# Mutating a nanobody against an N-acetyltransferase domain-containing protein

The target is an N-acetyltransferase domain-containing protein: MSISVTTWSLEQTSPDDLRPAAGPAGDVRIVRAEVPSAEFSRFLYTAVGDDVSWRDRLALTRERWQEVVAAPGVETWVAYERGTPAGYIELAAQDGATVEIVYFGLIPAFRGRRIGGHLLSYGVARAWDLAERWPGTEPTKRVWLHTCSKDGPYAMDNYLRRGFRLFDTTIEEEL

The starting nanobody, numbered sequentially rather than by an antibody scheme: DVQLVESGGGLVQPGGSLRLSCAASESIFKGSVMAWYRQGPGEQRELVAVINSGGVTDYADSVKGRFTISRDNAKNMVYLLMSNLRPEDTAVYYCNRGGLGPWGQGTQVTVSS

Computed backbone of the complex, before any changes:
Amino acid sequence: MSISVTTWSLEQTSPDDLRPAAGPAGDVRIVRAEVPSAEFSRFLYTAVGDDVSWRDRLALTRERWQEVVAAPGVETWVAYERGTPAGYIELAAQDGATVEIVYFGLIPAFRGRRIGGHLLSYGVARAWDLAERWPGTEPTKRVWLHTCSKDGPYAMDNYLRRGFRLFDTTIEEEL
Amino acid sequence: DVQLVESGGGLVQPGGSLRLSCAASESIFKGSVMAWYRQGPGEQRELVAVINSGGVTDYADSVKGRFTISRDNAKNMVYLLMSNLRPEDTAVYYCNRGGLGPWGQGTQVTVSS
């Protein structure tokens, strides 16, 4: 029979909603990939998403992928542990002073080390101040994301701990 | 055009206490996550404590229970109360808007063993 997939939609509507996380001691730097690269974005996407069934962006051509990550208001922030990429968060500005967290996650070897809460906290702070980096963008009034039951057992809990609130739940059957 | 000024550092004995202060411009401070970082001799800058605009905090494991970050939104000030100091807490301490420049000059804390 089919398998039910639950999708949760979560938001913050004030910078005060963010519950920050300091993360592990030392050695993790978060850096923006200021030169957009489809190749680097695809590496991050596959390294993070392979074991949690991320597939949708893989259908894009290299050229379309480059257009997506190079678009105005799109930012890729990468966590490095002593020079090795550990995970990333991708932000996209949208109409209505809204920023979506499009992708967020850690490469499997780096999970369980408190990097995820720190990276999420850092990325949400960058969503709130995104307009400072993009002239003409309205100051952020809302940060949102969606996640599903296939994203692993702790994804939802991490978002709630950072101050996101559930605003929608959908259930779909998947064969 | 430094808009962050750290102060309150000094020489202290192990087990002692210090309170660091950071004055920030309104443009950096208002609505922002503020943080304290430290950089020991030959080390990379390390995040120590964070606080959001509403006063919610978190700490690095190495200082949890010993350090307290706080803020005064009316004065655009961030503080770090450091208690039970250890020689490994010796570092230059910086306040910052969550790792996003600009950086101030920092304030030196030295815990002599």

All structures and outcomes here are computed predictions, untested by experiment.

1. The first candidate combines V33M in the binder's CDR1 loop with L100E in CDR3, and it is a poorer predicted binder. One side chain lengthens and the other becomes acidic. Neither this candidate nor the start can be placed reliably on the target, so contacts cannot explain the difference. The start remains the incumbent.

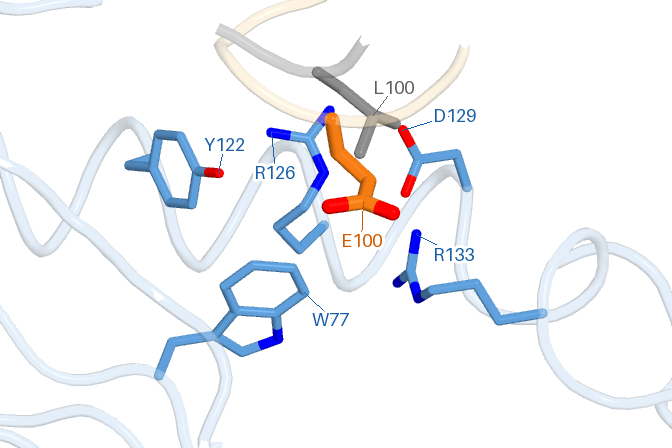
L100E with target W77, Y122, R126, D129 and R133, showing the old side chain in gray, the new in orange and the target in blue. Only one of the repeated predictions is pictured each time, with dashes for its possible hydrogen bonds; the description keeps to bonds found in a majority of the models.

2. With N52L and Y59F in CDR2, predicted affinity decreases. Both mutations remove polar groups, but there is still no dependable binding geometry to show which matters. Both are dropped.

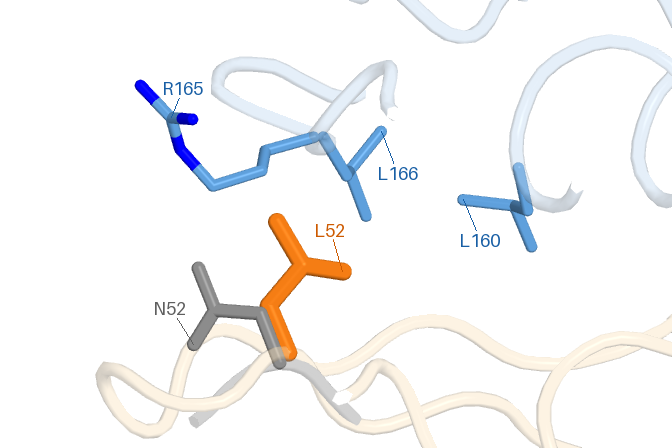
N52L with target L160, R165 and L166, the old binder overlaid on the new pose.

3. S53Y, also in CDR2, leaves predicted affinity about the same. Trading a small hydroxyl side chain for a large aromatic one does not resolve how the binder sits, and the incumbent stays.

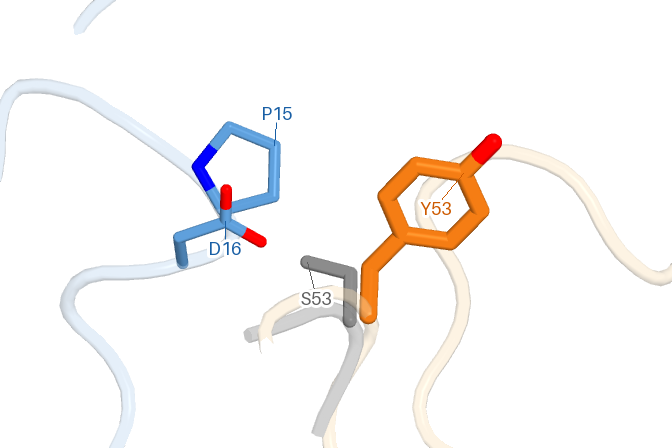
S53Y with target P15 and D16.

4. Pairing F29S in CDR1 with Y59L in CDR2 gives a better predicted binder, which becomes the incumbent. The nanobody now has a credible position on the target. Yet S29 makes no consistent contact and L59 only grazes target A22, so the benefit may be indirect, and neither mutation can be credited alone.

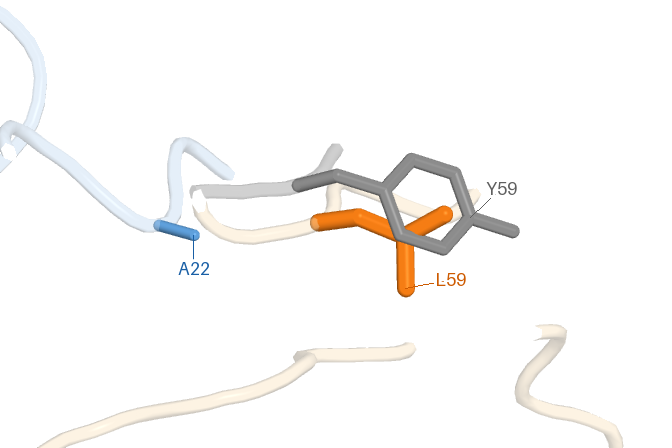
Y59L with target A22.

5. D58E in CDR2 is expected to hurt badly. The incumbent's D58 rests against target A21 and A22 and hydrogen bonds to the backbone of A22. Glutamate keeps the charge but adds a carbon, and the binding geometry becomes uncertain. Side-chain length probably matters beside this target loop.

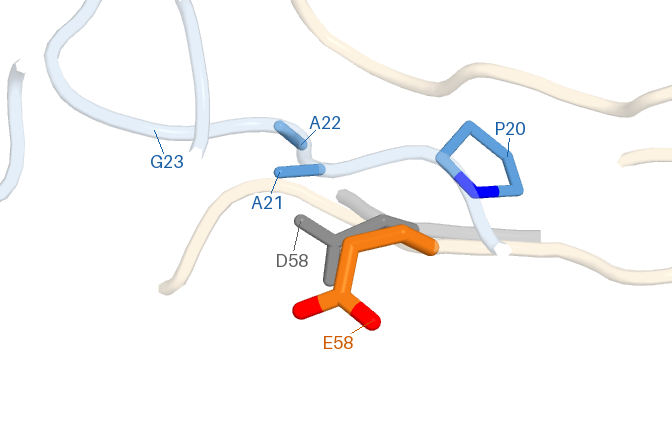
D58E with target P20, A21, A22 and G23.

6. Next comes D58R, and predicted affinity decreases sharply. Arginine is long, positive and unable to accept a backbone hydrogen bond as aspartate can. The candidate has no reliable placement, consistent with target A22 favoring a short acceptor.

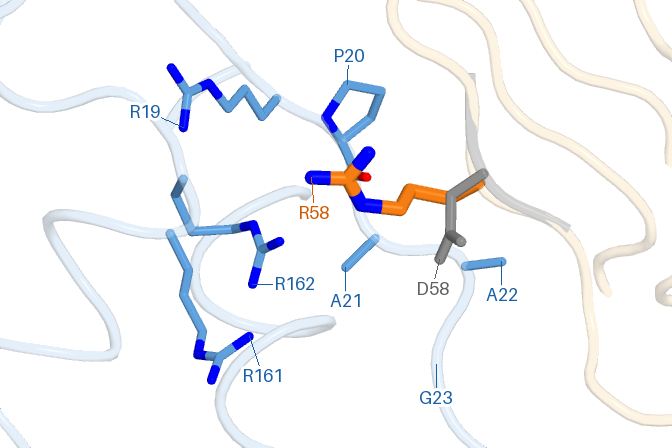
D58R overlaid on the earlier pose, with target R19 to G23, R161 and R162.

7. S53Y and D58I together make a far poorer predicted binder, with no trustworthy geometry. The incumbent's S53 hydrogen bonds to target D16, which tyrosine may be too bulky to do, while isoleucine has no polar group to offer the backbone of target A22. Either mutation could be responsible.

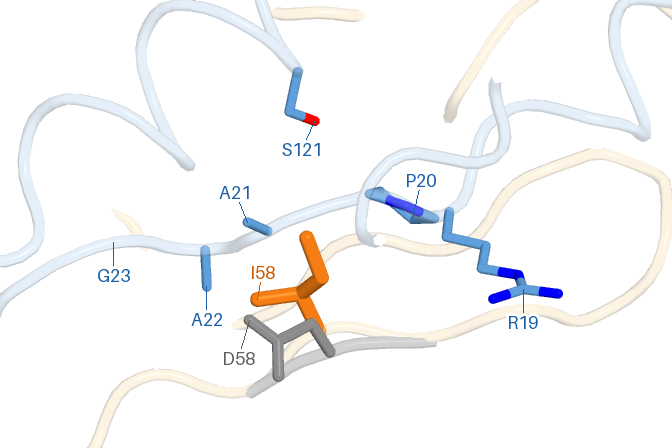
D58I overlaid on the earlier pose, with target R19 to G23 and S121.

8. G31W in CDR1 is expected to help, and it joins the incumbent. G31 only brushes target P15 and W128, and the tryptophan finds no lasting contact of its own. Elsewhere, the backbone of binder G98 gains a hydrogen bond to target R126. Replacing a flexible glycine may change how the loops sit.

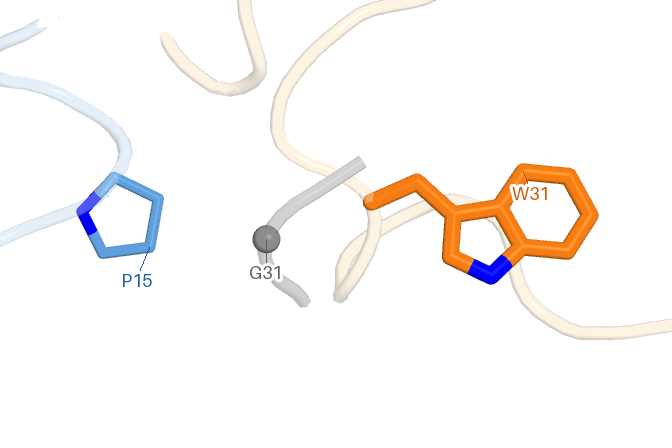
G31W with target P15.

9. With G54D in CDR2, predicted affinity decreases steeply. The G54 backbone hydrogen bonds to target D16, whereas the candidate cannot be positioned with confidence. Putting one acid beside another is a plausible cause, as is losing a backbone shape that glycine allows.

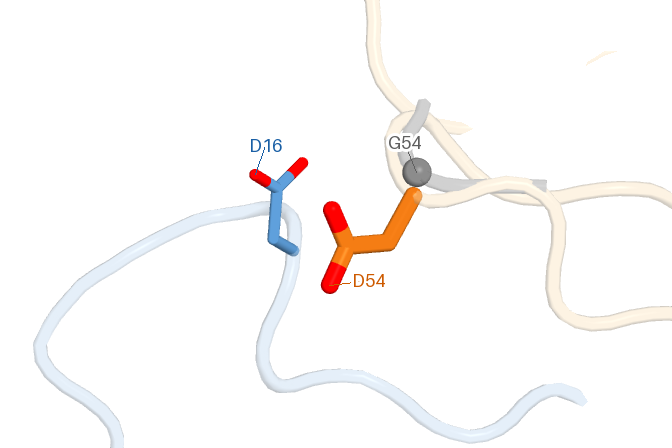
G54D overlaid on the earlier pose, with target D16.

10. G98F in CDR3 yields a far better predicted binder and is carried forward. The backbone hydrogen bond to target R126 survives, and the new ring lies against H118, S121, Y122 and A125 on a target helix. Covering surface that glycine leaves bare probably explains the gain. Other contacts shift too: binder V33 moves from target A125 to L18 and P20, while binder V50 and V56 lose their packing against target A22 and P20, respectively.

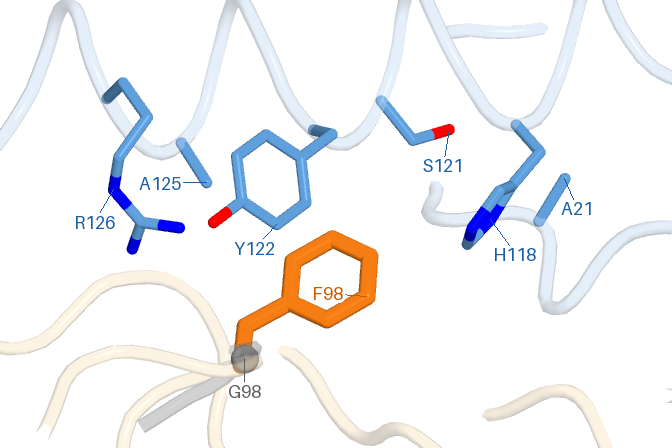
G98F with target A21, H118, S121, Y122, A125 and R126.

11. V33L in CDR1 and V50I in CDR2 make no appreciable difference to predicted affinity. Both keep their contacts, with L33 also reaching target A125 and I50 reaching target A22. However, packing is lost between binder N52 and target P20, binder V56 and target R19, and binder F98 and target A125. The added bulk seems merely to redistribute contact, and the valines stay.

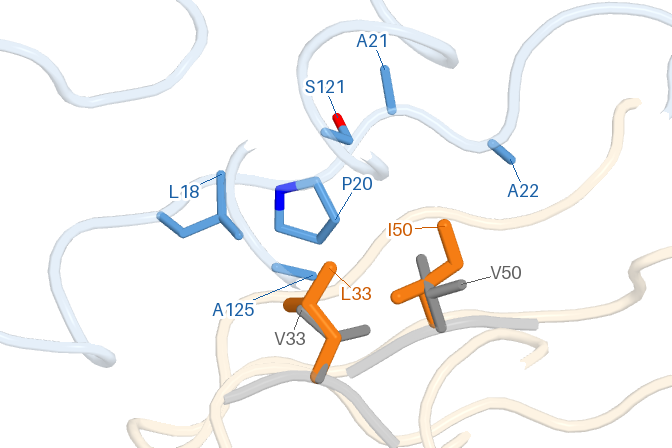
V33L and V50I with target L18, P20, A21, A22, S121 and A125.

12. The combination of S32D in CDR1 and D58S in CDR2 is expected to hurt greatly. S58, short and polar, preserves aspartate's packing and its bond to the target A22 backbone. Binder position 32, though, leaves target W128 for P15 and brings a negative charge near target D16. Binder V33 also loses target L18, and the binder R97 backbone loses its bond to target R126. Repulsion at D32 is the likelier culprit, although it is not tested alone.

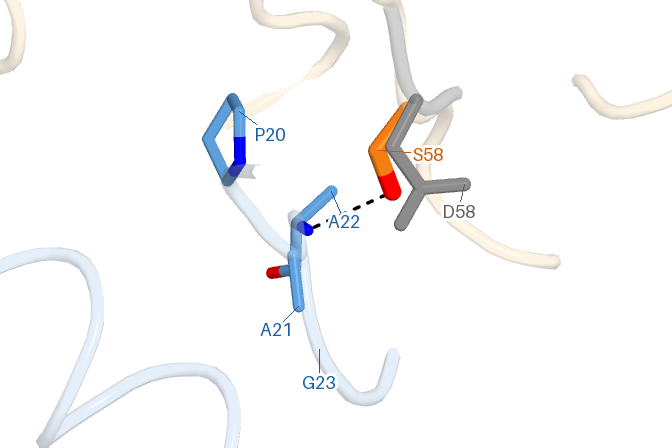
D58S with target P20, A21, A22 and G23.

13. N52K in CDR2 produces a much poorer predicted binder. Like asparagine, lysine hydrogen bonds to the backbone of target D16 and L18 and touches P20. It even adds packing against L18, while binder V56 loses target R19. These modest changes do not account for so large a drop.

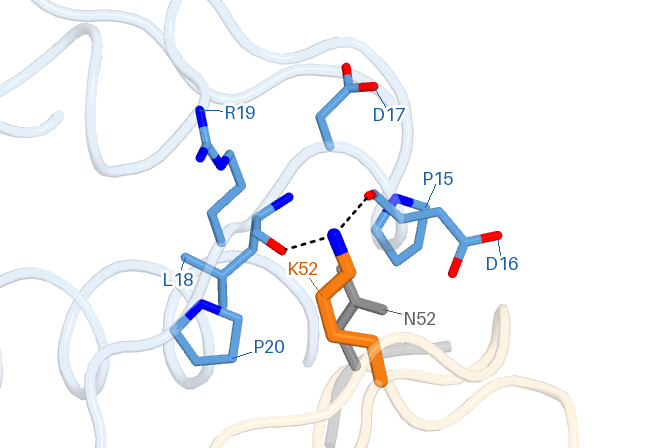
N52K with target P15 to P20.

14. When CDR3 takes G99L, predicted affinity decreases markedly. Glycine hardly meets target Y122, whereas leucine presses against it. Binder Q44 also gains a hydrogen bond to target R29, and binder V50 regains target A22. The added contacts leave the outcome unexplained; perhaps the loop needs glycine's flexibility next to F98.

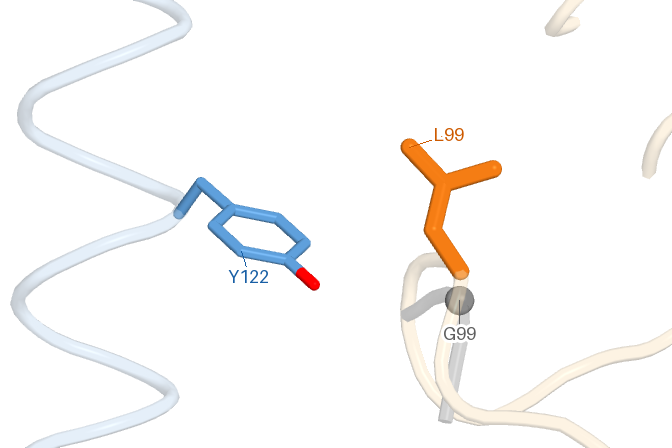
G99L with target Y122.

15. S29A in CDR1 and the reversion L59Y in CDR2 give a comparable predicted binder, so the incumbent stands. Position 29 still has no stable partner, and tyrosine skims target A22 just as leucine does. This suggests that removing F29 may be the useful part of candidate 4, though the surrounding design has since changed.

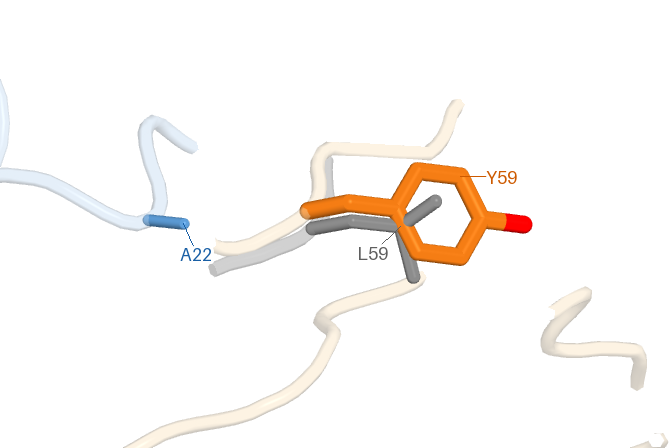
L59Y with target A22.

16. V56I in CDR2 is expected neither to help nor to hurt. Both side chains lean on target R19, and the extra carbon finds no new partner. Valine is retained.

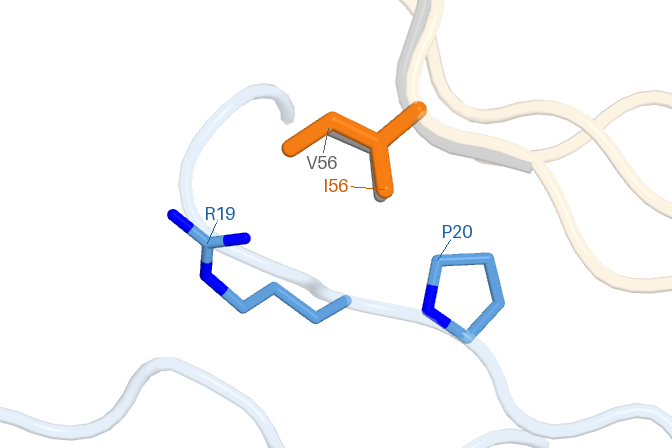
V56I with target R19 and P20.

17. With L100Y in CDR3, predicted affinity is essentially unchanged. Tyrosine keeps leucine's contact with target R126 and adds packing and a hydrogen bond to target R133. That bond may only repay the cost of taking polar groups out of water. The mutation is not kept.

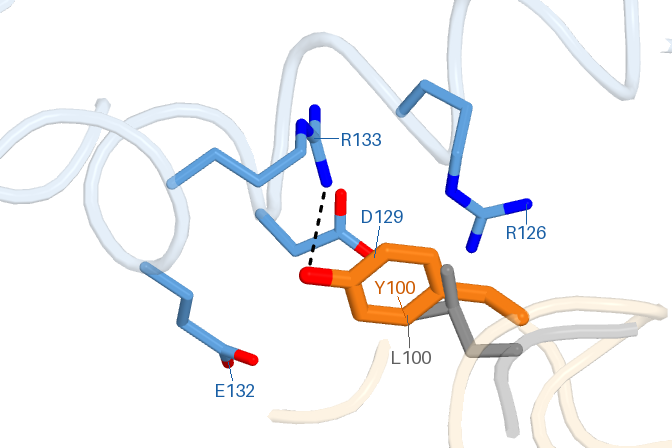
L100Y with target R126, D129, E132 and R133.

The best design overall is candidate 10, carrying F29S, G31W, Y59L and G98F. It is a far better predicted binder than the start, with a confidently modelled interface.

Its sequence is: DVQLVESGGGLVQPGGSLRLSCAASESISKWSVMAWYRQGPGEQRELVAVINSGGVTDLADSVKGRFTISRDNAKNMVYLLMSNLRPEDTAVYYCNRFGLGPWGQGTQVTVSS

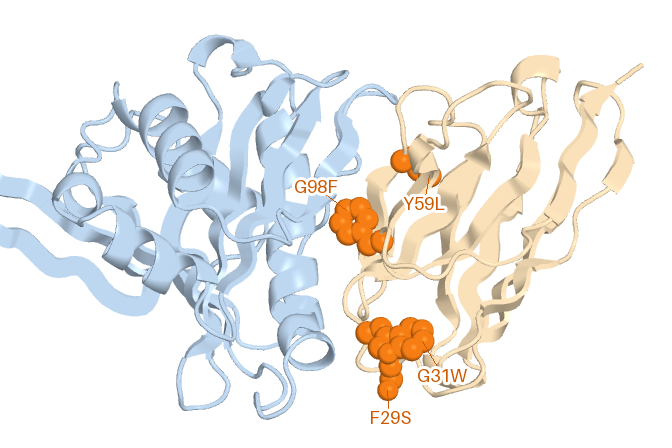
The final complex, with the target in pale blue, the binder in pale orange and the side chains from F29S, G31W, Y59L and G98F as orange spheres.

Against the target helix running from H118 to E132, the predictions favor an aromatic ring at binder position 98, where phenylalanine is the only one tried. The backbones of binder R97 and F98 bond to target R126, and R97 forms a salt bridge with target E132. Glycine is preferred to leucine at binder position 99, while position 100 accepts leucine or tyrosine.

Along target D16 to A22, they favor small CDR2 residues that make hydrogen bonds: N52 and D58 to the target backbone, and S53 and G54 to target D16. Modest hydrophobic side chains suffice at binder positions 33, 50 and 56. In the binder framework, L47 touches target A22 and D61 pairs with target R114, though neither is varied. Away from steady contact, tryptophan at binder position 31 is favored, and possibly a small residue at 29.

The predictions argue against acids near target D16 at binder positions 32 and 54, lysine at 52, and longer or nonpolar side chains at 58, although the evidence on D32 and I58 comes from paired mutations. Extra contacts alone are no assurance of higher predicted affinity.